# Shaping a minibinder for an Arm DNA-binding domain

A phenylalanine near the end of the target chain sits among side chains from all three helices of a 94-residue minibinder. It belongs to a mostly helical site on an Arm DNA-binding domain-containing protein from Gammaproteobacteria.

The target sequence: MGKLNARKVAALAKDEPRKTADGNDLYFVVPASGEPFWILRFSINGCRPEMTIGSYPELSLADARDAAFTIFLYVNCKLKRLFE

The starting binder: SMYLRLAKNFRIIARLLKKQIGKMSDKKAKKLAQKELKKLQKVQRKFRKLAKQWNAVEMSGKGDEKKMRRLKKAMKKRADEFQSAGNKIIAIMQ

Predicted starting complex, target first:
Amino acid sequence: MGKLNARKVAALAKDEPRKTADGNDLYFVVPASGEPFWILRFSINGCRPEMTIGSYPELSLADARDAAFTIFLYVNCKLKRLFE
Amino acid sequence: SMYLRLAKNFRIIARLLKKQIGKMSDKKAKKLAQKELKKLQKVQRKFRKLAKQWNAVEMSGKGDEKKMRRLKKAMKKRADEFQSAGNKIIAIMQ
């Protein structure tokens, strides 16, 4: 279950620089300068690489969650499950 | 529609792969990955066209179940091809 909601994301975007978890390895990042953005963290072979999946508000919370789920299925070779 | 959102997400994945390929130092491997990325992007565009057709049939309200079933099967095939092309890119980058 995700920890964020649209109102909380909007509030965070106006607040101090911070990295906030939504759950399922999705994070909302408010940088010191520039637009907020979404990252997805993976656990691969003892490493935790990060990938920036898009910026806010171009990608809403719902958009970011959809993308994270699709990427999760893709990484696990399970895209076909969307057609069952 | 769900399939239009999926098409958008395939585009995001393609962008992520392009960025990772751009970071590659092995020029021969990079060229191979870029070639495979072009295939993946072509599949993503085909999927988007099918998703648009699905959306159009849905919005028509005519309930053309046979056409929708054909479109879903075609979209599944493109998704399998997207998965395969993506797997090849990852293998090249390792």

Every structure and every shift in binding described here comes from computation, not measurement.

At the start, binder helix 1 runs past target Phe83, Asp66 and Thr70 toward the strand carrying Met51. Helix 3 meets target Phe83 and Tyr74, while helix 2 lends its Phe47 to the cluster around Phe83. Each variant makes one swap in the best design so far.

## Helix 1 at the strand and the acidic patch

Where does the Leu16Tyr variant land relative to the starting design? Above it, by prediction. The binder's leucine rests against target Met51 and Ile53, whereas tyrosine keeps only Met51. Binder Lys8 also loses its salt bridge to target Asp63, and binder Asn9 its hydrogen bond to the backbone of target Asp66. A broad ring may cover the methionine better, but the contacts do not explain the gain. The swap is kept.

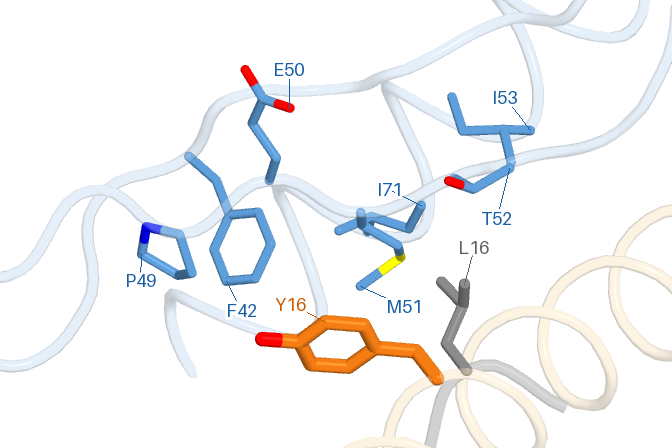
Leu16Tyr near target Phe42, Met51 and Ile53, with the old side chain in gray, the new one in orange and target residues in blue. In every panel, a dashed line is a polar contact in that particular model; only those that persist from model to model count as bonds in the text.

Is Lys8Arg deleterious to binding? No, it is predicted to be highly advantageous. Binder Lys8 at this point only grazes target Leu59. Arginine lies against target Leu59 and Asp63 and forms salt bridges with Asp63 and Asp66, probably because its wide, charged tip can span these acids. Meanwhile, binder Gln83 trades packing against target Tyr74 for a hydrogen bond to the backbone of target Lys78. Arg8 is carried forward.

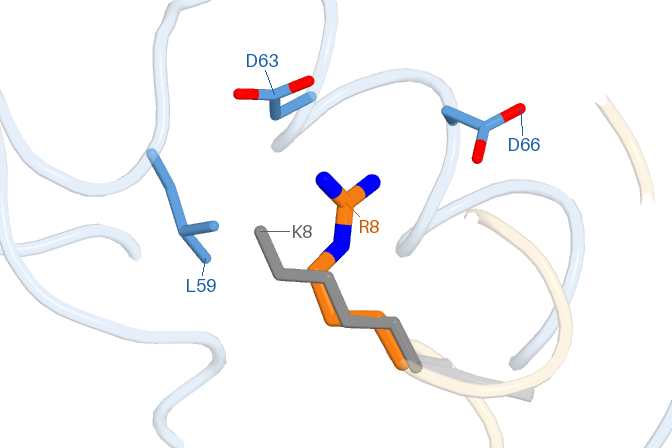
Lys8Arg beside target Leu59, Asp63 and Asp66.

## The nonpolar center

Would Phe10Val compromise the binder's hold on the target? Yes, the modelled hold weakens. Binder Phe10, on helix 1, nestles against target Thr70 and Leu79, while valine scarcely reaches Leu79. Helix 3 gains some packing but loses other contacts, including hydrogen bonds to target Tyr74 and Lys78. Valine seems too short to fill the space, and Phe10 stays.

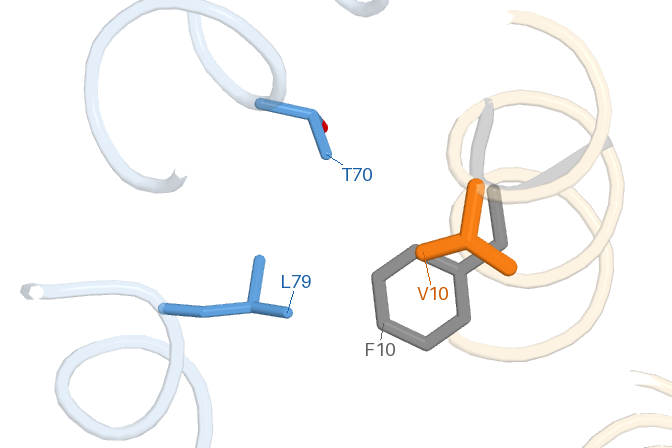
Phe10Val with target Thr70 and Leu79.

If we make Phe10Tyr, do we lose affinity? Yes, predicted affinity falls sharply. Either ring touches target Thr70 and Leu79, so the contacts offer no explanation. One possibility is that the added hydroxyl must shed its water without finding a hydrogen-bond partner. The swap is dropped.

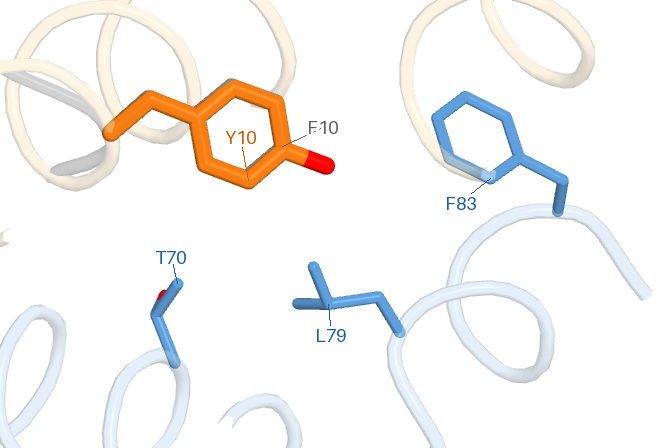
Phe10Tyr among target Thr70, Leu79 and Phe83.

Where does Leu6Arg land relative to the best design so far? Far below it in the predictions. Binder Leu6, on helix 1, fits against target Thr70, Leu82 and Phe83. With arginine, no reliable bound arrangement emerges. A long, charged side chain probably suits this largely oily patch poorly, and leucine remains.

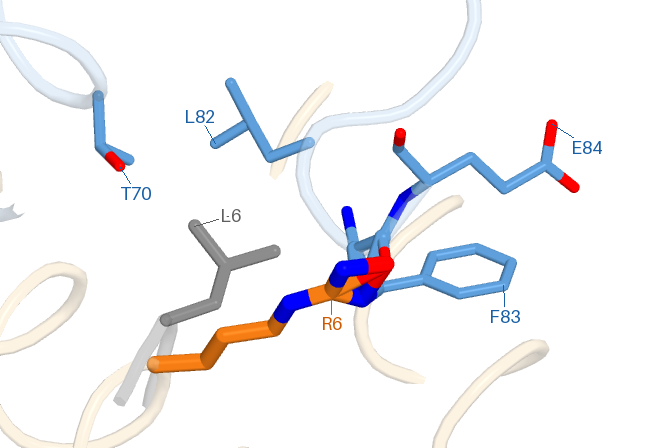
Leu6Arg near target Thr70, Leu82, Phe83 and Glu84.

## Around target Tyr74 and Met51

Is Gln83Phe harmful to binding? Yes, it is computed to be severely so. Binder Gln83, on helix 3, hydrogen-bonds to the target backbone at Tyr74 and Lys78 and touches target Cys77 and Leu79. The variant cannot be placed on the target with confidence, plausibly because phenylalanine adds bulk and cannot replace those bonds. Glutamine stays.

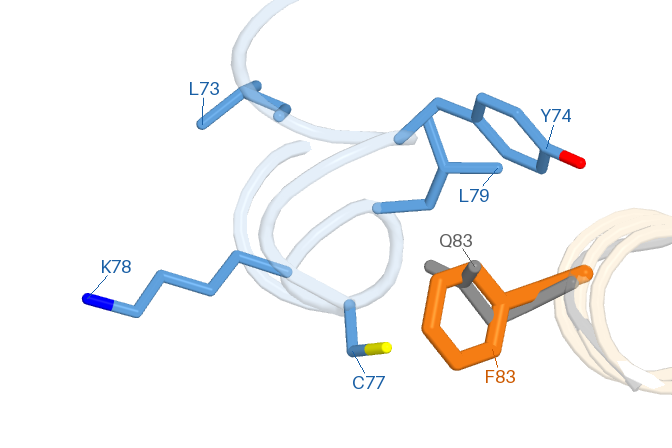
Gln83Phe laid onto the earlier design's pose, beside target Tyr74, Cys77, Lys78 and Leu79.

Would Tyr16Arg loosen the binder's grip? Yes, the grip is expected to weaken greatly. In the best design so far, binder Tyr16 leans on target Phe42 and Met51. With arginine, the structure of the complex becomes uncertain. These nonpolar neighbors presumably prefer a ring, or even leucine, to a charge. Tyr16 is retained.

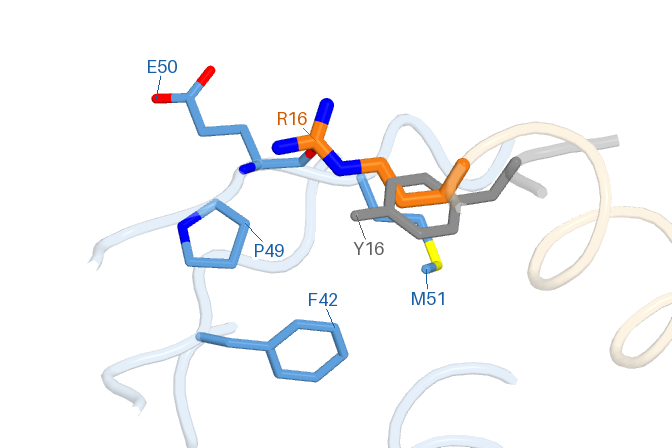
Tyr16Arg with target Phe42, Pro49, Glu50 and Met51.

## The rings of target Phe83 and Tyr74

If we make Tyr3Phe, do we lose affinity? No, predicted affinity is about the same. Near the start of binder helix 1, either ring sits against target Phe83, which suggests that the hydroxyl adds little. With no clear gain, Tyr3 stays.

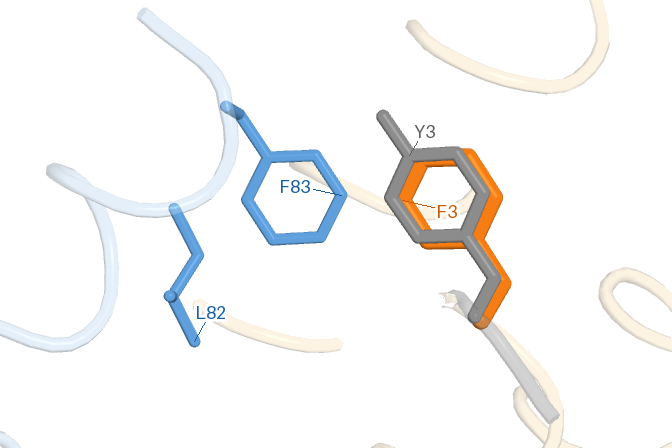
Tyr3Phe next to target Leu82 and Phe83.

How does Gly86Ala compare with the best design so far? It is predicted to land far below. The backbone of binder Gly86, on helix 3, hydrogen-bonds to target Tyr74. Alanine presses against that tyrosine instead, binder Phe82 and Ile90 lose touch with it, and binder Gln83 loses its bond to target Lys78. Even a methyl group seems enough to wedge the surfaces apart, so glycine remains.

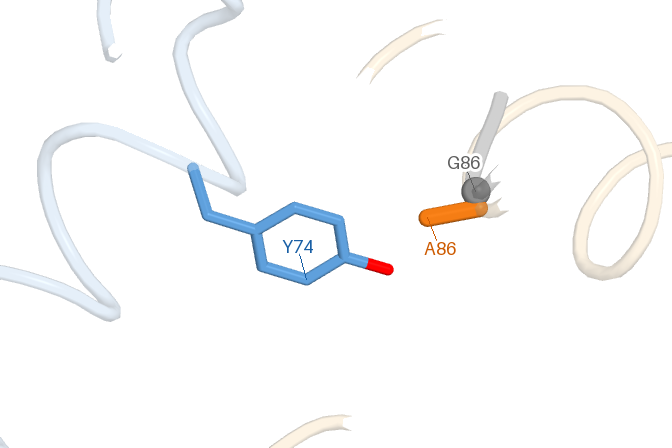
Gly86Ala beside target Tyr74.

Is Tyr3Ser deleterious to binding? Yes, modelled binding weakens. Binder Tyr3 covers target Phe83, while serine finds no lasting partner on the target. The hydrogen bond from binder Gly86 to target Tyr74 also disappears. Serine is probably too small and polar for this spot, and it is set aside.

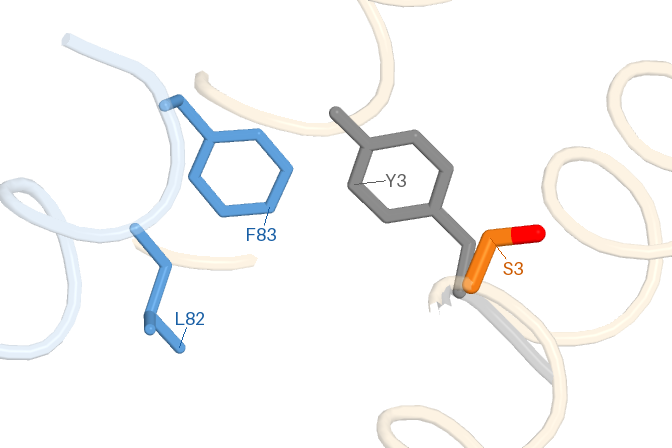
Tyr3Ser with target Leu82 and Phe83.

## The polar contacts

Would Arg8Asn compromise the binder's hold? Yes, the computed hold is much weaker. Binder Arg8 pairs with target Asp63 and Asp66 and lies along Leu59, but asparagine makes no steady contact. Taken with lysine's showing, this suggests that reach and tip shape matter alongside positive charge. Arginine stays.

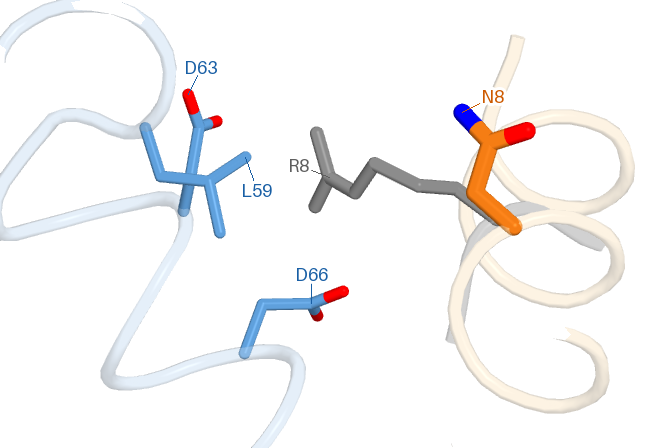
Arg8Asn near target Leu59, Asp63 and Asp66.

Does Gln83Tyr cost us affinity? Yes, a great deal is predicted to be lost. Binder Gln83 bonds to the backbone of target Tyr74 and Lys78, whereas the tyrosine variant has no dependable placement. Adding a hydroxyl does not rescue an aromatic ring here, so the site appears to need glutamine's slender, flexible amide. The swap is discarded.

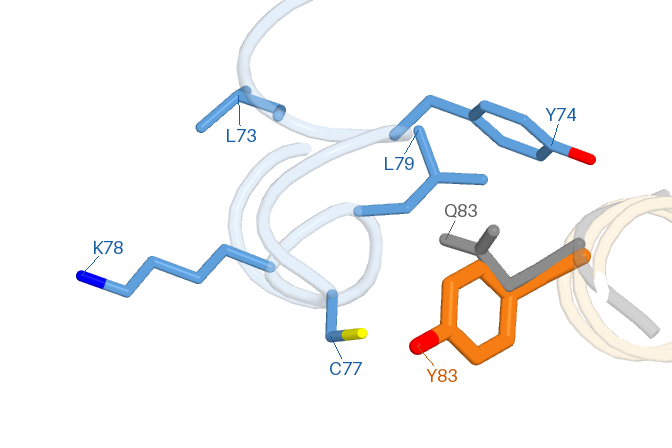
Gln83Tyr among target Leu73, Tyr74, Cys77, Lys78 and Leu79.

Where does Leu17His land against the best design so far? The prediction puts it above. Binder Leu17, on helix 1, only brushes target Tyr74, while histidine both settles against it and hydrogen-bonds to it. A compact polar ring can complement tyrosine's ring and hydroxyl, which apparently outweighs losing the bond from binder Gly86 to the same residue. His17 is carried forward.

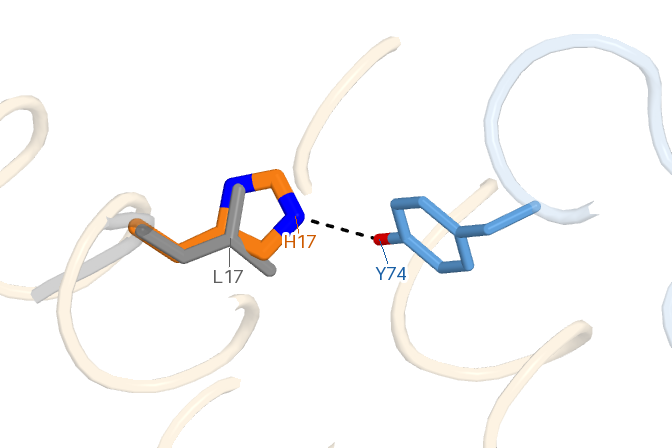
Leu17His beside target Tyr74.

## The target's C-terminal helix

Is Tyr3Leu deleterious to binding? No, it is predicted to be neutral. Leucine makes only glancing contact with target Phe83, where binder Tyr3 packs closely, so contacts alone do not explain the tie. Since phenylalanine also serves and serine falls short, some nonpolar bulk may be enough. Tyr3 is retained.

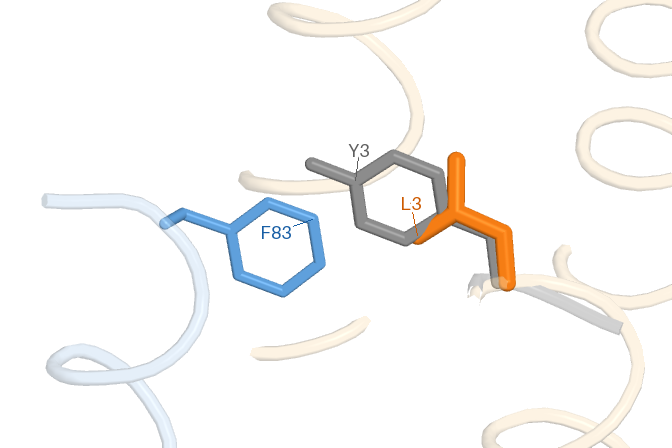
Tyr3Leu next to target Phe83.

Would Phe10Asp weaken the hold on the target? Yes, the expected loss is large. The binder gives up the ring that meets target Thr70 and Leu79, and no trustworthy model of the complex results. Burying a short, charged side chain there is probably costly. Phe10 stays.

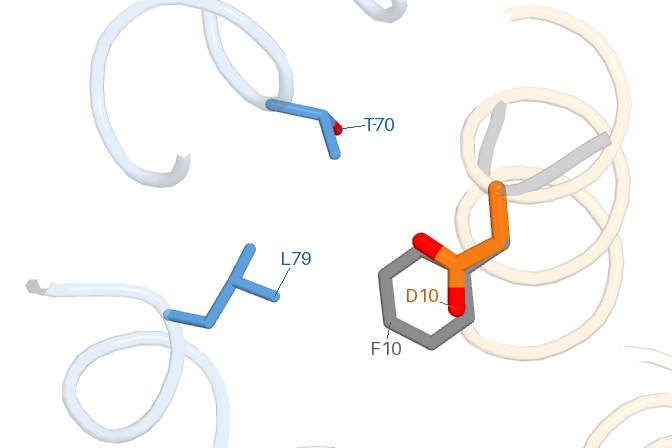
Phe10Asp laid onto the earlier design's pose, with target Thr70 and Leu79.

If we make Lys76Glu, do we lose affinity? No, computed affinity is roughly kept. On binder helix 3, either side chain lies against target Phe83, and glutamate adds a salt bridge to target Lys80. Water competes for charges at a protein's surface, which may be why the new pair brings no clear benefit. Lys76 remains.

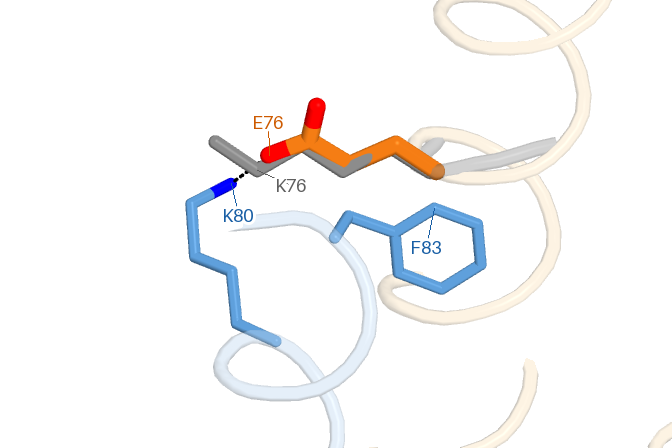
Lys76Glu near target Lys80 and Phe83.

## The whole interface

The best design overall carries Leu16Tyr, Lys8Arg and Leu17His, and it is predicted to bind far better than the start.

Its sequence: SMYLRLARNFRIIARYHKKQIGKMSDKKAKKLAQKELKKLQKVQRKFRKLAKQWNAVEMSGKGDEKKMRRLKKAMKKRADEFQSAGNKIIAIMQ

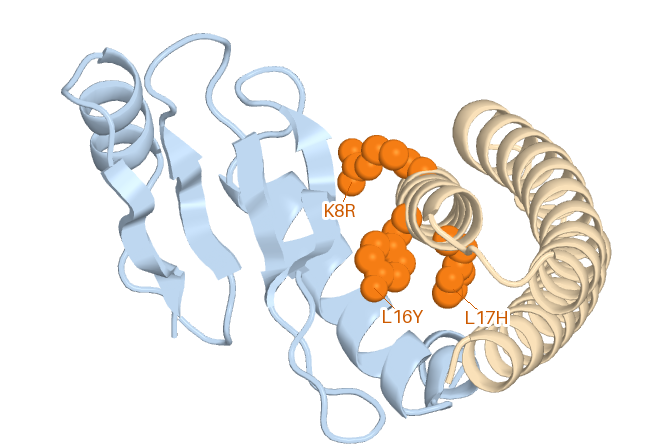
The final complex, with the target in pale blue, the binder in pale orange and the side chains that differ from the start as orange spheres.

The predictions favor a nonpolar center, with binder Leu6 and Phe10 covering target Thr70, Leu79, Leu82 and Phe83. Nearby, binder position 3 accepts tyrosine, phenylalanine or leucine, and position 76 accepts lysine or glutamate. Along helix 1, the preferred side chains are arginine at 8 for target Asp63 and Asp66, tyrosine at 16 for target Phe42 and Met51, and histidine at 17 for target Tyr74. On helix 3, they are glutamine at 83 to bond with the target backbone and glycine at 86, apparently to leave room for target Tyr74.

The same predictions argue against the charges tried at binder positions 6, 10 and 16, a smaller or hydroxyl-bearing side chain at 10, short polar side chains at 3 and 8, aromatic rings at 83, and even a methyl group's extra bulk at 86.